The starting design is a helical minibinder of 93 residues that sits against a thiol-disulfide isomerase from Bacteroidota. Its third helix lies along the target surface, and its fourth reaches one edge of the site. The structures and effects on binding described here are computed predictions, not measurements.

Target sequence: MKKIIFSTVLLFSLAMAHGQTVFQQAQNEAKQTHKLILLSFSGSDWCVPCIRMHKSFFENPEFKKTADSLLVLVNADFPRNRKNQLDGNIKKQNEALADKYNPQGAFPYTLLLDENGTPLKIWSGMPDEAVEDWIKEIVTVYDKKYRNE

Starting binder sequence: SLEEQYRQKVRLPERARELEAAGELEARDLLGMIITFNEWILRQARRIDEYNASGADDPEELRRLEEALEELMRRYRELVRELDRVYERYLAQ

Predicted complex (target, then binder):
């Protein structure tokens, strides 16, 4: 079973090497698996509210369960520390995403997108609601798109 | 160029380097945000320079680019004002 899983992961990695961006691969996965894309903009080593959102929202077990079922996660990170710098190609991809989806430079900034990259819901800053209500909002948008509108 | 003009407007002030060298915890996250906004402002200004050089005639696109740059600058100036407040507290120690 590990050999089969390893082979599948290897094929996915080779597709990335043949010129698709991380976001394009997320769009393909979202289309094939009937998921939405959750695109997040963060400063993982300097942005205090981004760090709090990661801990309280993205690490929440119920969110992880929801994400496994309904979402493809894309994190466009903008670290400052030299030890945390991203590969140059990934950095350019994150910049291009910011030019399109976050030109005003909000941090944290989170978008729920359909498979074509169309925004369905946006949270600017850390959401004011509890994580449980935030998850319910995500599920409501998903159900509207894929289950009963 | 617009990028060069904004490079001067967003040059990191000496007090920011002083706070960083002193290891002031209050300044750490603020400086990260200021540096990030500097990079984004310069990239956005460059996009406007590229638009103007392209010969494009899309007033709505240019307006969107200019509005994004203005919003980034507004937030950058707010961050710099907060840095000034932090620096004054540092000097009072």
């Amino acid at each position: 079973m590990k050999k089969i899983i390893f082979s599948t992961v290897l094929l996915f990695s080779l597709a990335m090497a043949h010129g698709q961006t991380v976001f394009q691969q997320a769009q393909n996965e979202a289309k094939q698996t009937h998921k939405l894309i959750l695109l997040s903009f963060s400063g993982s080593d300097w942005c205090v509210p981004c760090i709090r959102m990661h801990k309280s929202f993205f690490e929440n077990p119920e969110f992880k369960k929801t994400a496994d079922s309904l979402l493809v996660l894309v994190n466009a990170d903008f670290p400052r520390n030299r030890k945390n710098q991203l590969d140059g190609n990934i950095k350019k991809q994150n910049e291009a995403l910011a030019d399109k989806y976050n030109p005003q430079g909000a941090f944290p900034y989170t978008l729920l997108l359909d498979e074509n990259g169309t925004p369905l819901k946006i949270w600017s800053g850390m959401p004011d609601e509890a994580v449980e209500d935030w998850i319910k909002e995500i599920v409501t948008v998903y159900d509207k798109k894929y289950r009963n509108e | 160029s617009l990028e060069e003009q904004y490079r001067q407007k967003v040059r990191l002030p000496e007090r920011a380097r002083e706070l960083e060298a002193a290891g002031e915890l209050e300044a750490r996250d603020l400086l990260g945000m200021i540096i990030t906004f500097n990079e984004w402002i310069l990239r956005q200004a460059r996009r406007i320079d590229e638009y103007n050089a392209s010969g494009a005639d899309d007033p709505e696109e240019l307006r969107r680019l200019e509005e994004a740059l203005e919003e980034l600058m507004r937030r950058y100036r707010e961050l710099v004002r907060e840095l000034d407040r932090v620096y004054e507290r540092y000097l009072a120690q």

Follow the binder's helix 3 along the target's loops. Binder D29 rests on target V48, M33 on target W46, I35 on target R80, T36 on target F107 and F37 on target G105. Binder W40 settles among the target's F78, A98, N102, G105 and F107. Farther along, binder R43 and R47 form salt bridges with target D99, and R43 also lies against target E95. From helix 4, binder E71 and L72 meet target Q104.

Each variant is built on the best design so far, called the reference, and compared with it. All substitutions are in the binder.

The first variant combines R to M at position 28 with D to T at position 29, and the predicted outcome is a much more stable complex. On helix 3, R28 only grazed target R80, whereas M28 lies against target W46. D29 rested on target V48, whereas T29 hydrogen bonds to the backbone of target W46 and V48 and contacts W46 and C47. Methionine suits an aromatic face, and a threonine hydroxyl suits exposed backbone, so either could contribute. Binder E39 also gains a salt bridge with target K91. Both substitutions are carried forward.

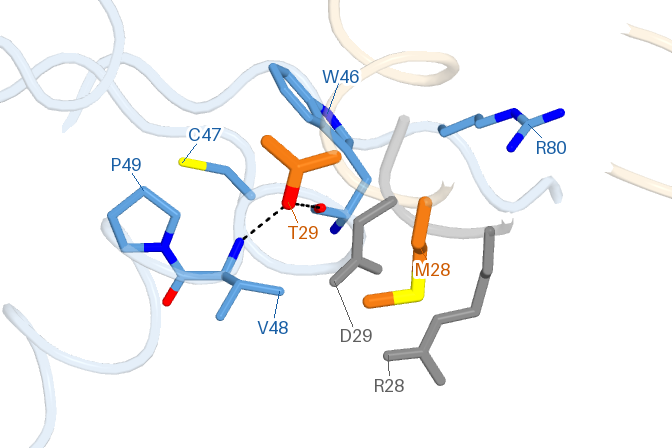
R to M at 28 and D to T at 29, with old side chains in gray, new ones in orange, and target W46, C47, V48, P49 and R80 in blue. Here and below, any dashes link polar atoms that lie close in one sampled model; the description keeps to bonds found in a majority of the models.

With T to D at position 29 and G to R at position 32, the binder is expected to bind far less avidly. No reliable pose emerges, so we must reason from the reference. Aspartate removes the threonine that bonded to the target backbone. G32 lies close to target W46 and R80, where arginine would add bulk and a like charge. The two effects cannot be separated, and the reference stands.

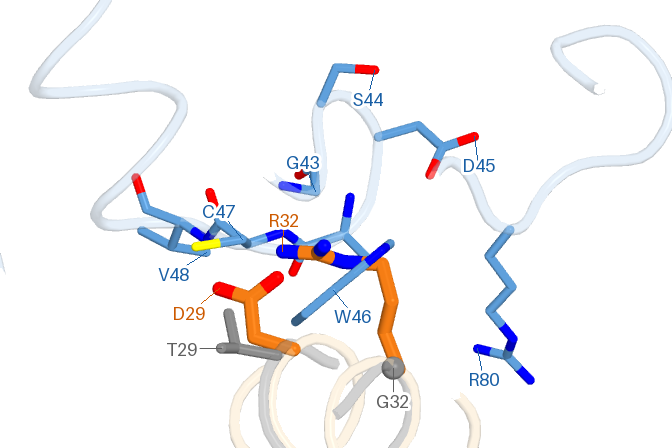
T to D at 29 and G to R at 32, laid onto the reference pose near target W46, C47, V48 and R80.

The modelled effect of L to R at position 31 is target engagement comparable to the reference. L31, on helix 3, had no consistent contact with the target. R31 comes near the like charge of target R80, and binder E71 slips off target Q104, yet neither change appears to cost much. Perhaps a flexible arginine has room to adjust here. The substitution is not kept.

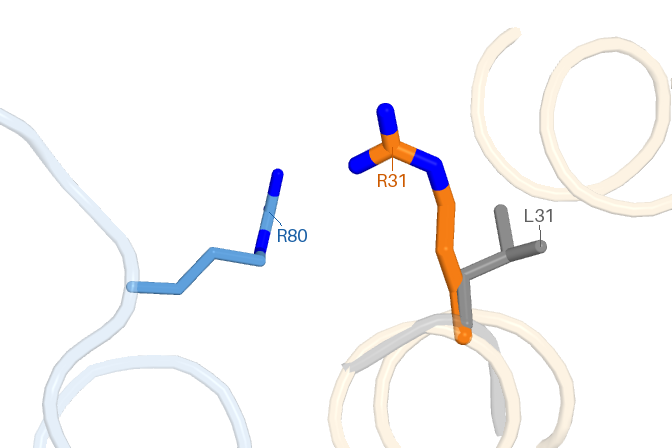
L to R at 31, beside target R80.

If L to I at position 72 and R to M at position 75 are made together, binding is predicted to be severely compromised. Both original residues touch the target only lightly from helix 4, L72 at target P103 and R75 at target Q104 and G105. The variant cannot be placed with confidence, and such light contacts do not explain so large a loss. Neither substitution is retained.

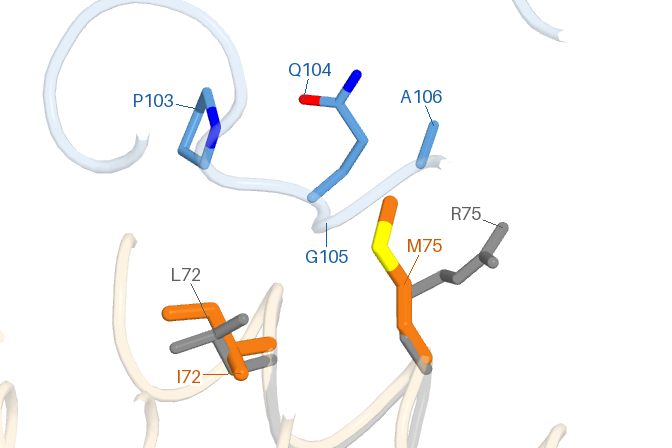
L to I at 72 and R to M at 75, superimposed on the reference pose by target P103, Q104, G105 and A106.

The computed outcome of R to S at position 75, made alone, is a less stable complex. Serine still brushes target Q104 but no longer reaches G105, and binder E71 loses its contact with target Q104. This suggests that arginine's reach and hydrogen bond donors are useful beside this loop, even where its contact looks slight. R75 stays.

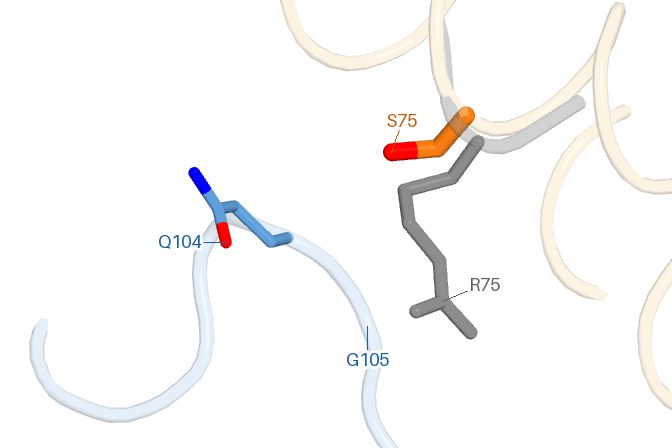
R to S at 75, with target Q104 and G105.

With E to I at position 71, the binder is predicted to bind much more avidly. Both side chains lie against target Q104 from helix 4, so the partner is the same and the chemistry differs. A plausible reading is that isoleucine covers the nonpolar part of the glutamine without the cost of drawing a carboxylate out of water. This variant becomes the reference.

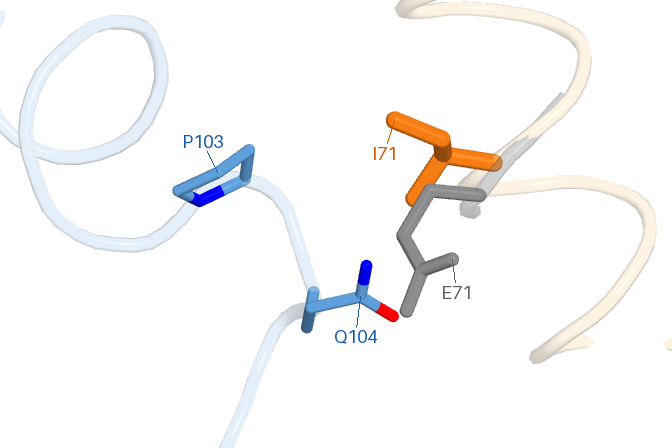
E to I at 71, next to target P103 and Q104.

The expected effect of E to S at position 20 with R to M at position 43 is sharply reduced target engagement. In the reference, E20 on helix 2 forms a salt bridge with target R80, while R43 on helix 3 pairs with target E95 and D99. Neither serine nor methionine can supply those charges. Lost ion pairing is a likely cause, although the variant gives no dependable pose and neither substitution is isolated. Both are set aside.

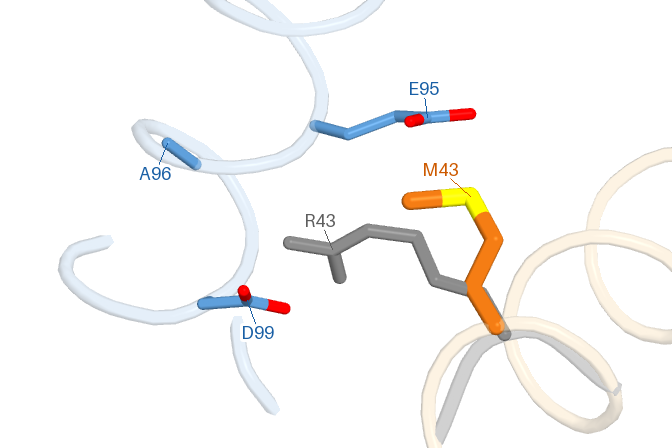
R to M at 43, laid onto the reference pose near target E95, A96 and D99.

If L to G at position 31 and F to V at position 37 are made, binding is expected to improve. Position 31 only skims target R80 before and after. F37 lay against target G105, which the smaller valine hardly reaches. The gains appear elsewhere: binder M33 meets target F107, T36 meets target F78, and R75 hydrogen bonds to the backbone of target G105, although T29 packs less closely against target W46. Removing bulk may let the helices seat better, but we cannot say which substitution is responsible. Both enter the reference.

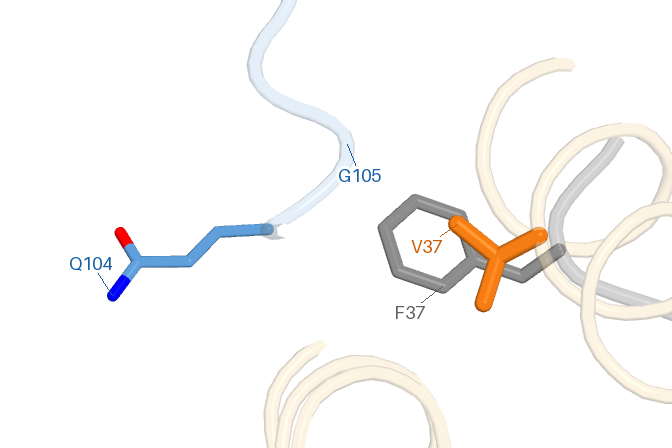
F to V at 37, beside target Q104 and G105.

For L to S at position 12 with G to Q at position 32, the predicted outcome is a strongly destabilized complex. L12, in a binder loop, lightly touched target R80, and G32 sat just off target W46 and R80. There is no trustworthy pose for the variant. Glutamine may crowd a place where glycine allows close approach, though losing the leucine could also matter. The reference is unchanged.

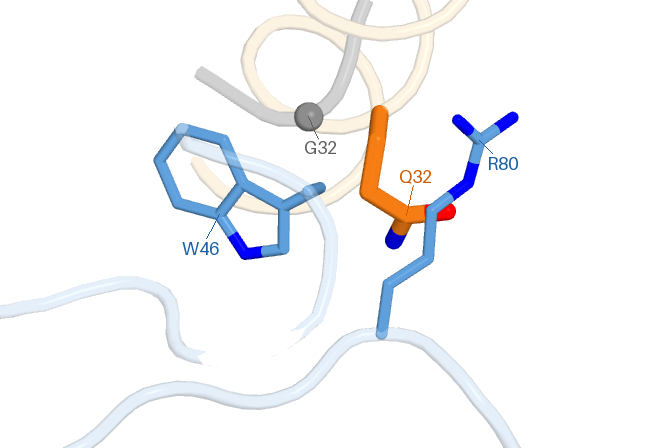
G to Q at 32, superimposed on the reference pose with target W46 and R80.

With G to A at position 31 and I to E at position 35, the binder is expected to bind about as before. Alanine, like glycine, only grazes target R80. I35 lay against that arginine, and E35 forms a salt bridge with it instead, while binder T29 loses contact with target C47. An exposed ion pair competes with water, so it may be worth no more than the packing it replaces. Neither substitution is carried forward.

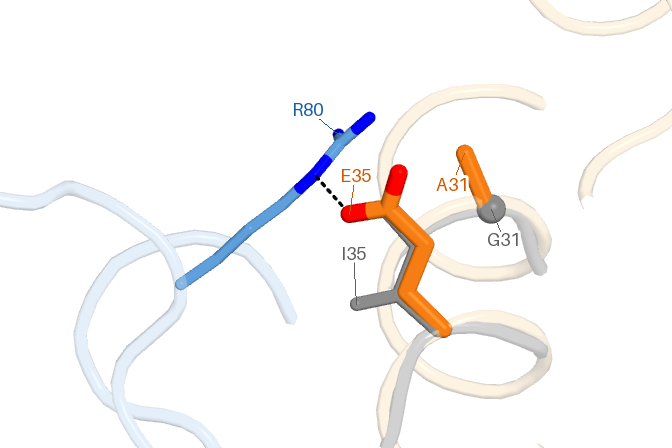
G to A at 31 and I to E at 35, around target R80.

The computed effect of T to I at position 29 with E to L at position 39 is reduced target engagement. Isoleucine rests on target V48 but has no hydroxyl to bond with the backbone of target W46 and V48. Leucine gives up the salt bridge to target K91 and finds no steady partner. Binder M33 also leaves target F107. Either lost polar interaction could account for the decline, and T29 and E39 remain.

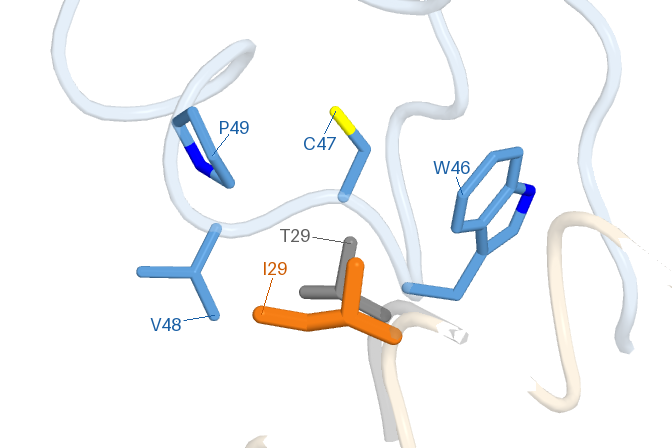
T to I at 29, against target W46, C47, V48 and P49.

If R to D at position 43 and R to V at position 47 are made, predicted binding is heavily compromised. R43 paired with target E95 and D99, and R47 with target D99. Now D43 puts a negative charge near target E95, V47 makes no lasting contact, and binder Q44 loses its hydrogen bond to target D99. We can infer that this acidic target helix favors positive partners. Both arginines stay.

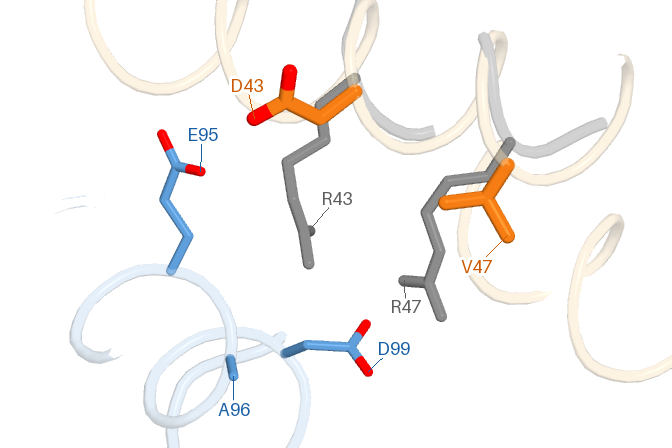
R to D at 43 and R to V at 47, facing target E95, A96 and D99.

The modelled outcome of W to F at position 40 with Q to W at position 44 is a complex of about the same stability. F40 contacts the same target residues as W40 did: F78, A98, G105 and F107. W44 preserves the hydrogen bond to target D99 and also lies against it. Elsewhere, binder L72 gains contact with target Q104, while E39 loses its bridge to target K91 and R75 its bond to the target Q104 backbone. Gains and losses may cancel, and the reference is retained.

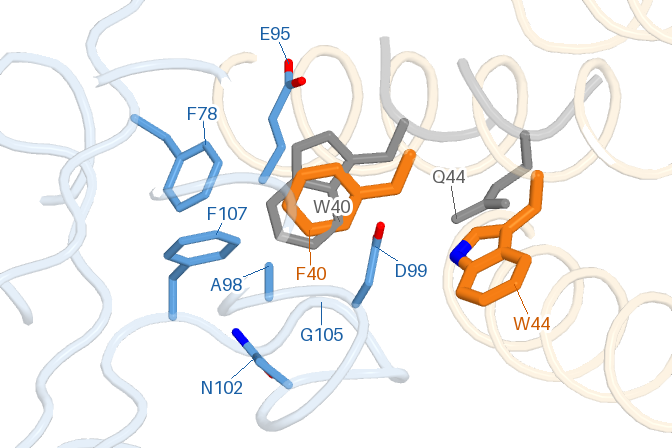
W to F at 40 and Q to W at 44, among target residues including F78, A98, D99, G105 and F107.

With T to W at position 29, the binder is predicted to bind less avidly. Tryptophan spreads across target W46, C47 and P49, but the backbone hydrogen bonds made by threonine disappear, as does the contact of binder M33 with target F107. This single substitution suggests that extra surface does not replace a well-placed hydroxyl on this loop. T29 is kept.

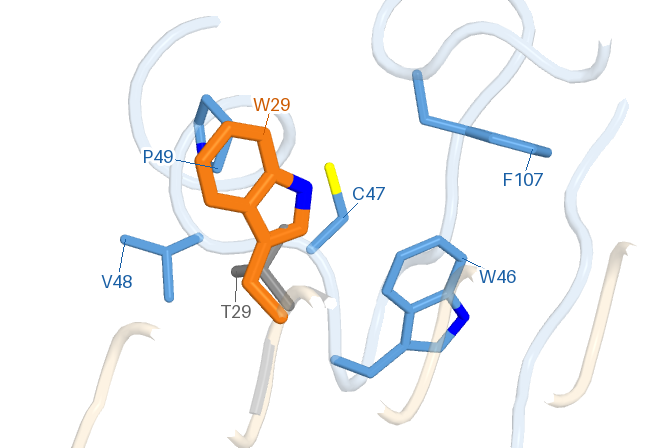
T to W at 29, with target W46, C47, V48, P49 and F107.

The predicted effect of G to F at position 32 with I to H at position 71 is greatly reduced target engagement. F32 presses against target W46 and R80, which glycine scarcely touched, while H71 only brushes target P103 and Q104 where I71 rested on Q104. The surroundings rearrange: target R80 pairs with binder E39 instead of E20, T29 loses target C47, and T36 loses target F78. The ring may act as a wedge, and histidine may cover the loop poorly. Neither is kept.

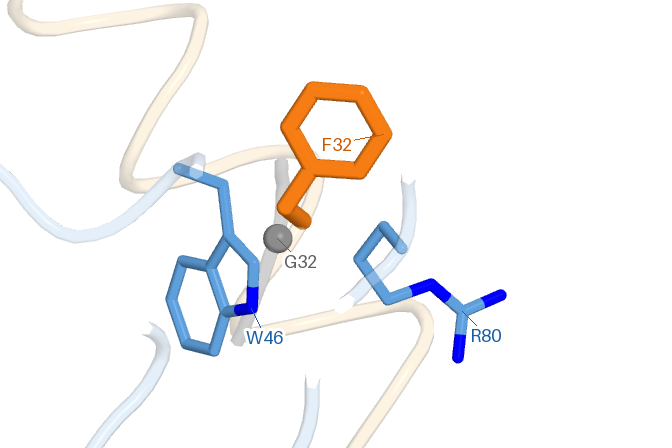
G to F at 32, beside target W46 and R80.

The best design overall carries R to M at 28, D to T at 29, L to G at 31, F to V at 37 and E to I at 71. It is predicted to bind far better than the start, and its interface is modelled with confidence.

Final binder sequence: SLEEQYRQKVRLPERARELEAAGELEAMTLGGMIITVNEWILRQARRIDEYNASGADDPEELRRLEEALEILMRRYRELVRELDRVYERYLAQ

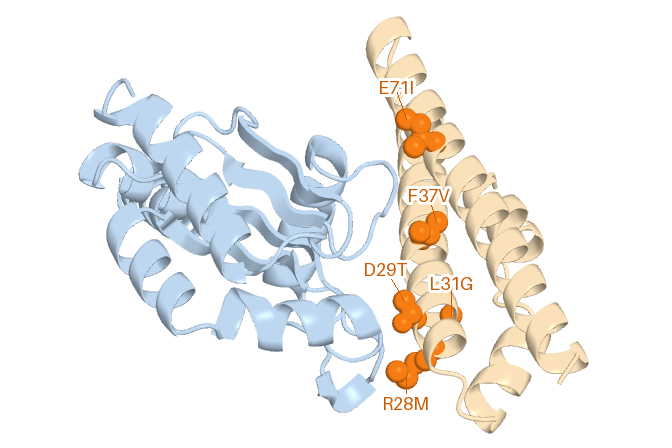
The final complex, with the target in pale blue, the binder in pale orange and the side chains that differ from the start as orange spheres.

The predictions favor a binder whose helix 3 matches each patch of the target in turn. At the target's W46 to V48 loop, they favor threonine at 29 for backbone hydrogen bonds, flanked in the best design by methionines at 28 and 33. Against target F78 and F107, that design places T36 and an aromatic ring at 40. Arginines at 43 and 47 answer target E95 and D99, while glutamates at 20 and 39 pair with target R80 and K91. On helix 4, nonpolar isoleucine at 71 and arginine at 75 suit the target's Q104 and G105 loop. Smaller residues at 31 and 37 are favored as a pair.

The predictions argue against large nonpolar residues at 29, against shortening R75, and against removing or reversing the positive charge opposite the target's acidic helix. They also point toward keeping glycine at 32, since every variant with a larger residue there fares far worse, though always in company with another substitution.